# Shaping a nanobody against a RelE/ParE family toxin

A tyrosine near the N-terminus marks one end of a helical, lysine-rich site on the target, a type II toxin-antitoxin system RelE/ParE family toxin from Paenibacillaceae. The binder is a nanobody, numbered sequentially along its chain. Every structure and effect described here comes from computational prediction, with nothing measured.

Target sequence: MSSESYIQPFIEQMIRNYRVDIRFKQGVLTEDLADYPKGDLKLILKAILKRFKTNSNPHDTVPGWVLHGDLKGAYKIRLLDEGIRIVYRIAEERADVTIVEIYAVGPRKNEMAYQIAKNRKDW

Starting nanobody: QVQLQESGGGLVQAGGSLRLTCALSERNLSGYTIGWFRQPPGKEREFVASLDLDDGSTHYTDSVKGRFTISRDNAENTLYLQMNSLKTEDTAVYYCAAAFLILDNSPDEYAYWGQGTQVTVSS

This is the structural model for those sequences.
Amino acid sequence: MSSESYIQPFIEQMIRNYRVDIRFKQGVLTEDLADYPKGDLKLILKAILKRFKTNSNPHDTVPGWVLHGDLKGAYKIRLLDEGIRIVYRIAEERADVTIVEIYAVGPRKNEMAYQIAKNRKDW
Amino acid sequence: QVQLQESGGGLVQAGGSLRLTCALSERNLSGYTIGWFRQPPGKEREFVASLDLDDGSTHYTDSVKGRFTISRDNAENTLYLQMNSLKTEDTAVYYCAAAFLILDNSPDEYAYWGQGTQVTVSS
């Protein structure tokens, strides 16, 4: 089973149901997500879905979602039980869709998810 | 692109049983959940039961717990809704539907719907 069988239907669902175009920075699909088992991949995708299903304004956030310092302008999603962090930005808000870029997915341990995101920072 | 077709509806007396069938057009539905919904006369469509096609987990609305059972036959690519101890308030058009990665089984999460099958429970 590959992550590609889940990614395309997920992207389509996010656009269709929530008007959010999820895009993955280079490396996220091939490195960050590559070794997660199917169950963890599903939880990662559901966490992204939940962030945007329950909040129609992508900037209407709680303080704990915002990143600071080197990653200022980005947000995090926490999967506490799994010790996984997802780093994303709201890249563009169009009239019909919000573009969200996923910069990194990885362990919270040793700040790994944030270090991966810093290496990909382009804003 | 997922087609679903319900069958098995009909007229049944209260206390009786009926089994609904949902035939699926697609065999590769990893990540999908199949849900049964119903629309009572003059009311909105409401959730009844769901089955996660990956891990087999099920959910039921409270009013049907212990009376309805959702199940799957992989060989026939079909799902069933076994309805026991039927009550007049179970009278509705029953729909099966499919969604990729769901959170709460709300109808707006489901992208693909069957045409419906009428169930009428007489007193």

At the outset, the nanobody's CDR3 lays Phe100, Leu101 and Leu103 across the target's helices, while Asp104 and Glu109 pair with target Lys53. In CDR2, Asp52 and Asp54 pair with target Lys42. Each round mutates the baseline, the best design so far. Mutated residues always belong to the nanobody, and the residues they contact belong to the toxin.

## Round 1

Tyrosine goes in place of both Phe100 and Asp104. Phe100 rests against Tyr6, Pro9 and Phe10, and Asp104 forms a salt bridge with Lys53.

The result is a poorer predicted binder. Tyr100 keeps the ring contacts and adds a hydrogen bond to the Tyr6 backbone. Tyr104 lies against Lys53 and Thr54 but cannot pair charges, and the nanobody's Ser106 and Glu109 also lose their bonds to Lys53. That lost network may be the cost, though neither mutation is tested alone.

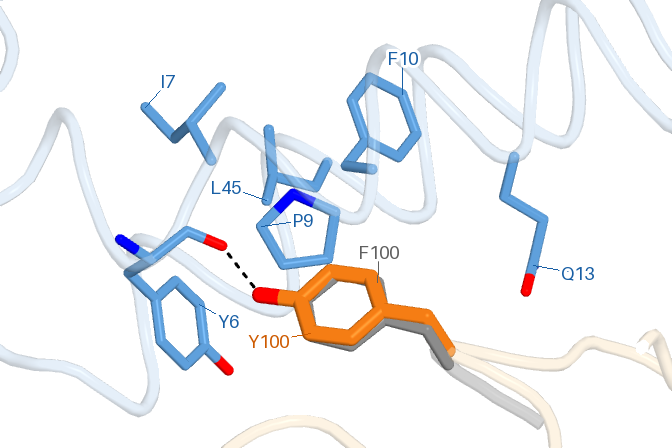
Tyrosine in place of Phe100 near target Tyr6, Pro9 and Phe10, with the old side chain gray, the new one orange and target residues blue. Throughout, dashed lines are the polar contacts of just the one model drawn; a bond that most other predictions lack is treated as absent in the text.

## Round 2

This round puts alanine in place of Ser30, which hydrogen-bonds to Tyr6, and phenylalanine in place of Tyr112, which grazes Arg16.

The pair is predicted to be tolerated, with no real gain, so the baseline stays. Both new residues make only faint contact, and nanobody Asp54 loses its salt bridge to Lys38. Neither hydroxyl appears essential.

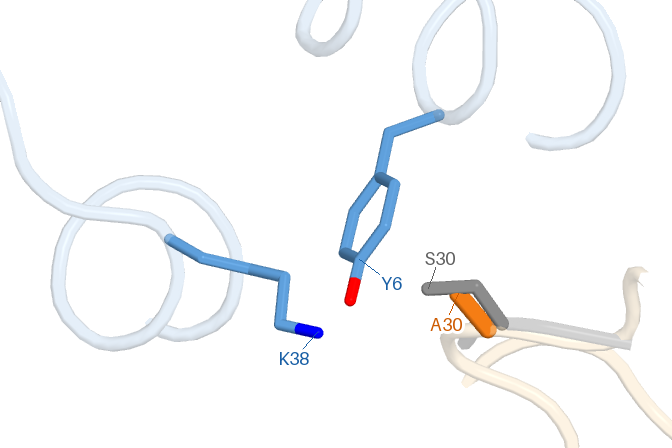
Alanine in place of Ser30, with target Tyr6 and Lys38.

## Round 3

Glutamine comes in place of Ser30, the partner of Tyr6, and glutamate in place of Leu103, which lies against Leu49, Lys50 and Lys53.

Together they are predicted to be severely damaging. The complex cannot be modelled reliably, so there are no new contacts to interpret. Burying a charge against Leu49 could be costly, but glutamine may share the blame.

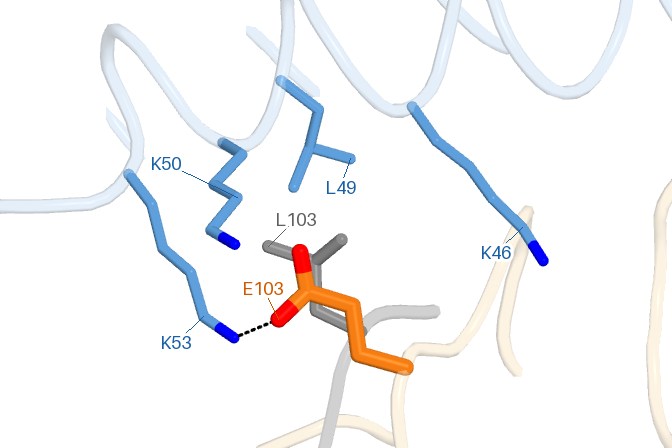
Glutamate in place of Leu103, with target Lys46, Leu49, Lys50 and Lys53.

## Round 4

The single mutation is phenylalanine in place of Gly31, a CDR1 residue that only brushes Tyr6.

This design is a better predicted binder and becomes the baseline. The ring settles among Tyr6, Lys38, Leu41 and Lys42, probably covering nonpolar surface that glycine leaves bare. Lysine suits such a neighbor because its charge sits at the end of a hydrocarbon stem. Elsewhere, nanobody Glu109 gains a hydrogen bond to Tyr18, and Ser106 loses its bond to Lys53.

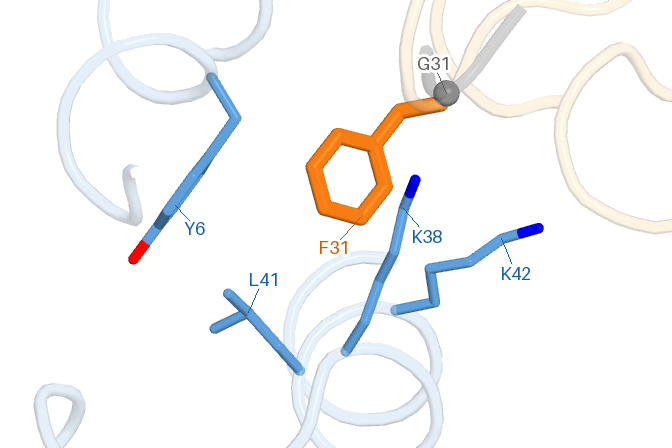
Phenylalanine in place of Gly31, with target Tyr6, Lys38, Leu41 and Lys42.

## Round 5

Glutamate in place of Leu103 now appears alone, replacing the side chain that covers Leu49, Lys50 and Lys53.

The mutation is predicted to be damaging. Glu103 scarcely reaches Lys46 and Lys53 and forms no salt bridge, while neighboring Leu101 loses its contacts with Gln13 and Lys42. Despite the surrounding positive charge, this patch seems to reward nonpolar cover.

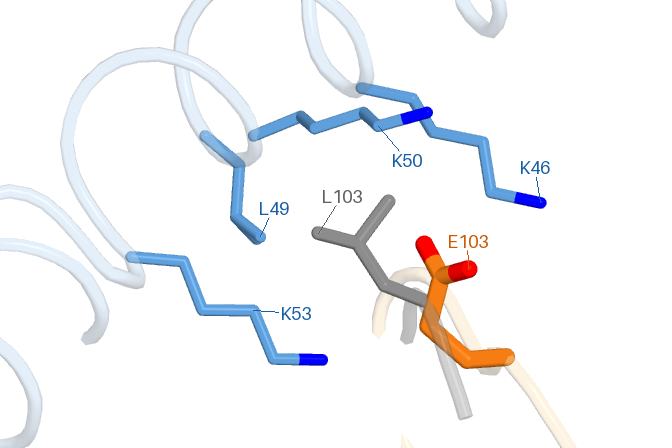
Glutamate in place of Leu103, beside target Leu49 and lysines 46, 50 and 53.

## Round 6

Here aspartate stands in place of Ile102, and tryptophan in place of Glu109. Ile102 grazes Lys46, whereas Glu109 hydrogen-bonds to Asn17 and Tyr18 and pairs with Lys53.

A poorer predicted binder results. Trp109 lies against Tyr18, Leu49 and Lys53, and Asp102 makes a backbone hydrogen bond to Lys46. However, Leu101 loses its bond to Gln13, Leu103 leaves Lys53 and Ala111 leaves Arg16. Either mutation might be unsettling CDR3.

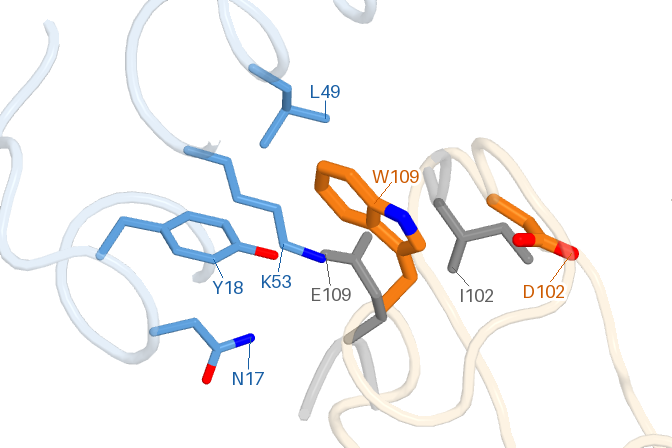
Tryptophan in place of Glu109 and aspartate in place of Ile102, with target Asn17, Tyr18, Leu49 and Lys53.

## Round 7

Threonine goes in place of Ser30, which now hydrogen-bonds to Lys38. Leucine goes in place of Glu109, the polar partner of Asn17, Tyr18 and Lys53.

The combination is predicted to be advantageous, and both mutations join the baseline. Thr30 leans on Lys38 and Leu109 on Asn17, with the former polar bonds gone. Exposed polar bonds compete with water and may be worth less than modest packing here, although the credit cannot be divided between the two mutations.

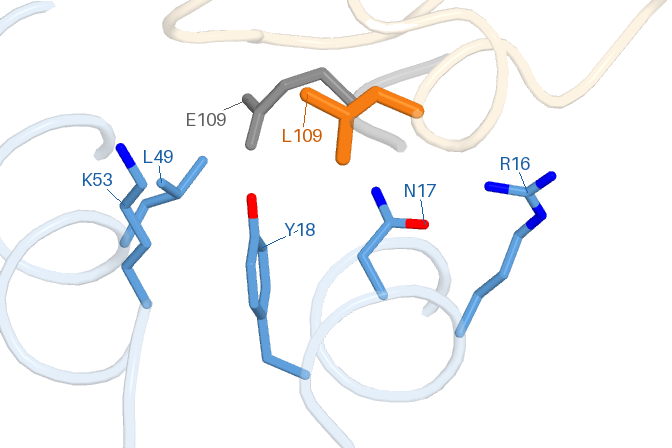
Leucine in place of Glu109, with target Arg16, Asn17, Tyr18 and Lys53.

## Round 8

Proline is tried in place of Asp108, whose backbone hydrogen-bonds to Arg16.

Predicted binding is essentially unchanged, and the mutation is not kept. Pro108 preserves the backbone bond, though Leu101 loses contact with Leu49. The aspartate side chain appears dispensable.

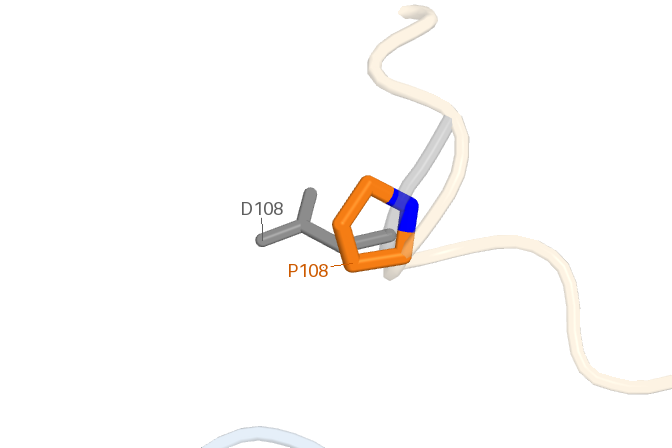
Proline in place of Asp108, with no target residue near enough to draw.

## Round 9

The mutations are glutamine in place of Thr30 and tyrosine in place of Leu101. Thr30 touches Lys38, and Leu101 nestles among Phe10, Lys42, Leu45, Lys46 and Leu49.

This is a far poorer predicted binder. Tyr101 retains Lys42 and Lys46 but loses Phe10, Leu45 and Leu49. Gln30 makes only glancing contacts, and Phe31 slips off Leu41. Tyrosine may fit the leucine's hollow badly, yet glutamine at position 30 also appears in round 3 and may contribute.

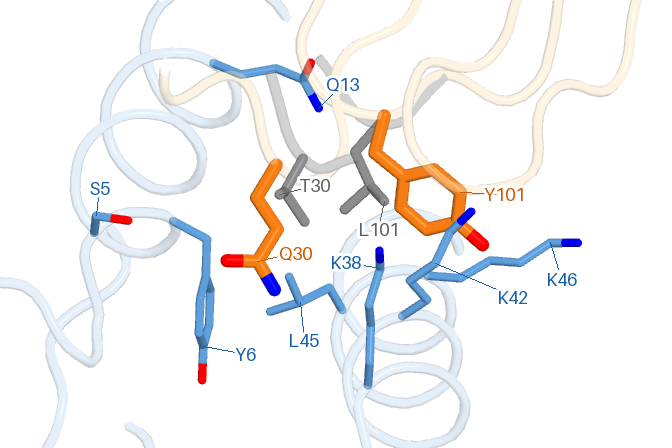
Tyrosine in place of Leu101 and glutamine in place of Thr30, with target Tyr6, Lys38, Lys42, Leu45 and Lys46.

## Round 10

Next comes phenylalanine in place of Ile102, which has only a slight contact with Lys46.

The prediction is that this mutation is highly damaging. Phe102 makes a backbone hydrogen bond to Lys46, but Leu101 loses Lys42, Leu103 loses Lys46 and Leu109 loses Asn17. These scattered losses suggest that position 102 influences the shape of the loop.

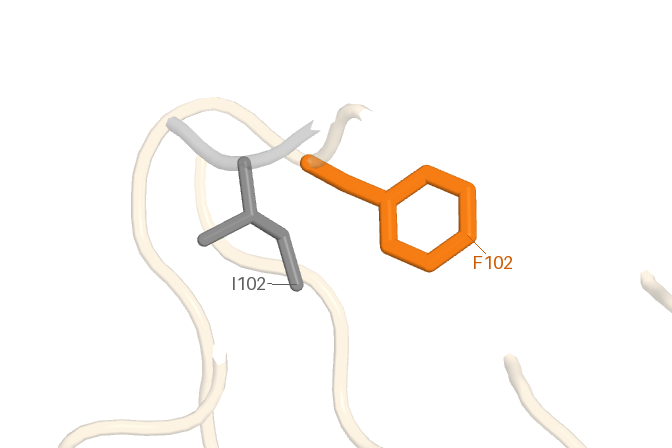
Phenylalanine in place of Ile102, with no target residue within drawing range.

## Round 11

CDR1 receives phenylalanine in place of Asn28, which touches Met1, and alanine in place of Thr30, which touches Lys38.

The changes are predicted to be tolerated but bring no advantage, and the baseline stands. Phe28 finds no lasting partner, Ala30 skims Met1 and Lys38, and Phe31 picks up Met1. The original side-chain contacts at this edge seem to matter little.

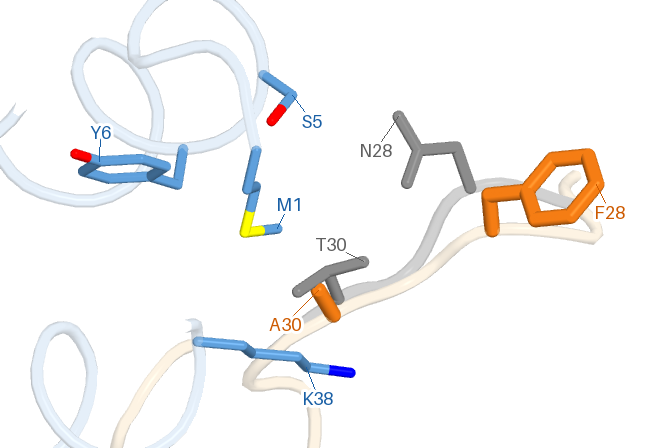
Alanine in place of Thr30 and phenylalanine in place of Asn28, with target Met1, Tyr6 and Lys38.

## Round 12

Proline goes in place of both Ile102, which grazes Lys46, and Asp108, whose backbone bonds to Arg16.

The double mutant is a better predicted binder and takes over as the baseline. Pro108 keeps its bond, Pro102 has no persistent contact, and Leu101 and Leu103 lose Phe10 and Lys46, respectively. Contacts therefore do not explain the gain. Since Pro108 alone is neutral in round 8, Pro102 is implicated, by itself or with its partner, perhaps through stiffening CDR3 in a suitable shape.

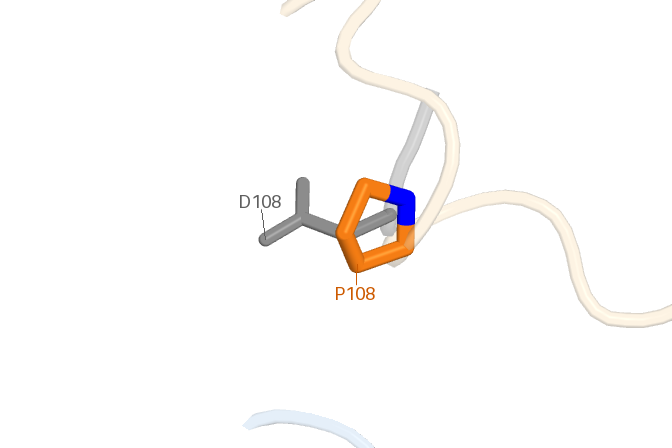
Proline in place of Asp108, shown without target residues because none lies close enough.

## Round 13

Arginine is introduced in place of Leu103, which still covers Leu49, Lys50 and Lys53.

Heavy damage to binding is predicted. Arg103 abandons that patch to lie against Tyr18 and hydrogen-bond with it, and Phe100 loses its packing against Gln13. The lysines may repel arginine, but since glutamate also fares badly, lost nonpolar cover is the likelier common cause.

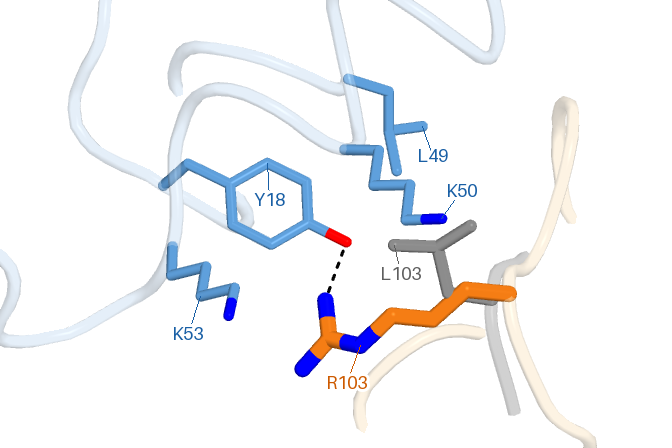
Arginine in place of Leu103, with target Tyr18, Leu49, Lys50 and Lys53.

## Round 14

This round has aspartate in place of Thr30 and glutamine in place of Phe31. Thr30 now only brushes Lys38, while Phe31 contacts Tyr6, Lys38, Leu41, Lys42 and Leu45.

The design is a much poorer predicted binder. Asp30 has no stable contact, and Gln31 retains only Tyr6. New bonds from nanobody Asp54 to Tyr6 and Asp55 to Lys42 do not compensate. Loss of the ring is the likely cause, consistent with round 4, though Asp30 may add to it.

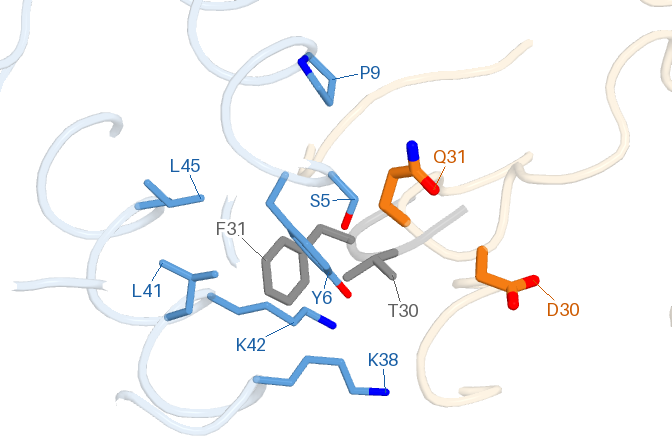
Glutamine in place of Phe31 and aspartate in place of Thr30, with target Tyr6, Lys38, Leu41, Lys42 and Leu45.

## Round 15

Methionine goes in place of Leu103, which meets Leu49, Lys50 and Lys53, and in place of Leu109, which meets Asn17.

The pair is predicted to be damaging. Met103 keeps Leu49 and Lys53 but loses Lys50, Met109 stays on Asn17, and Leu101 regains a backbone bond to Gln13. Branched leucine may fit more snugly than flexible methionine at one or both positions.

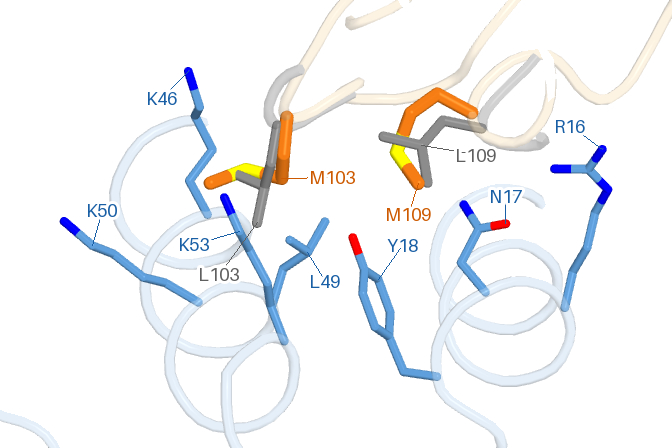
Methionine in place of Leu103 and Leu109, with target Asn17, Leu49, Lys50 and Lys53.

## What the target wants

The best design comes from round 12 and carries Thr30, Phe31, Pro102, Pro108 and Leu109. It is a far better predicted binder than the starting nanobody, with a confidently modelled interface.

Final nanobody: QVQLQESGGGLVQAGGSLRLTCALSERNLTFYTIGWFRQPPGKEREFVASLDLDDGSTHYTDSVKGRFTISRDNAENTLYLQMNSLKTEDTAVYYCAAAFLPLDNSPPLYAYWGQGTQVTVSS

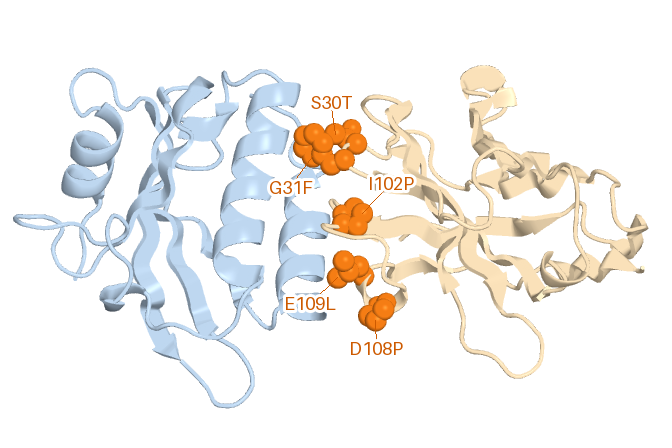
The final complex, with the target pale blue, the nanobody pale orange and the side chains that differ from the start as orange spheres.

The predictions favor nonpolar cover across the toxin's helices, including the stems of its lysines. Nanobody Phe31 supplies an aromatic ring between Tyr6 and Leu41, and Phe100 another against Tyr6, Pro9 and Phe10. Leucine suits position 101 against Leu45 and position 103 against Leu49. Around this core, Asp52 and Asp54, never mutated, pair with Lys42, while the CDR3 backbone hydrogen-bonds to Gln13 and Arg16.

The favored design also has a small residue at 30, prolines at 102 and 108, and leucine at 109, though these arrive in pairs. The clearest things to avoid are either charge at 103 and phenylalanine at 102. With less certainty, the predictions also disfavor glutamine at 30 or 31, tyrosine at 101 or 104, tryptophan at 109, and methionine at 103 and 109 together.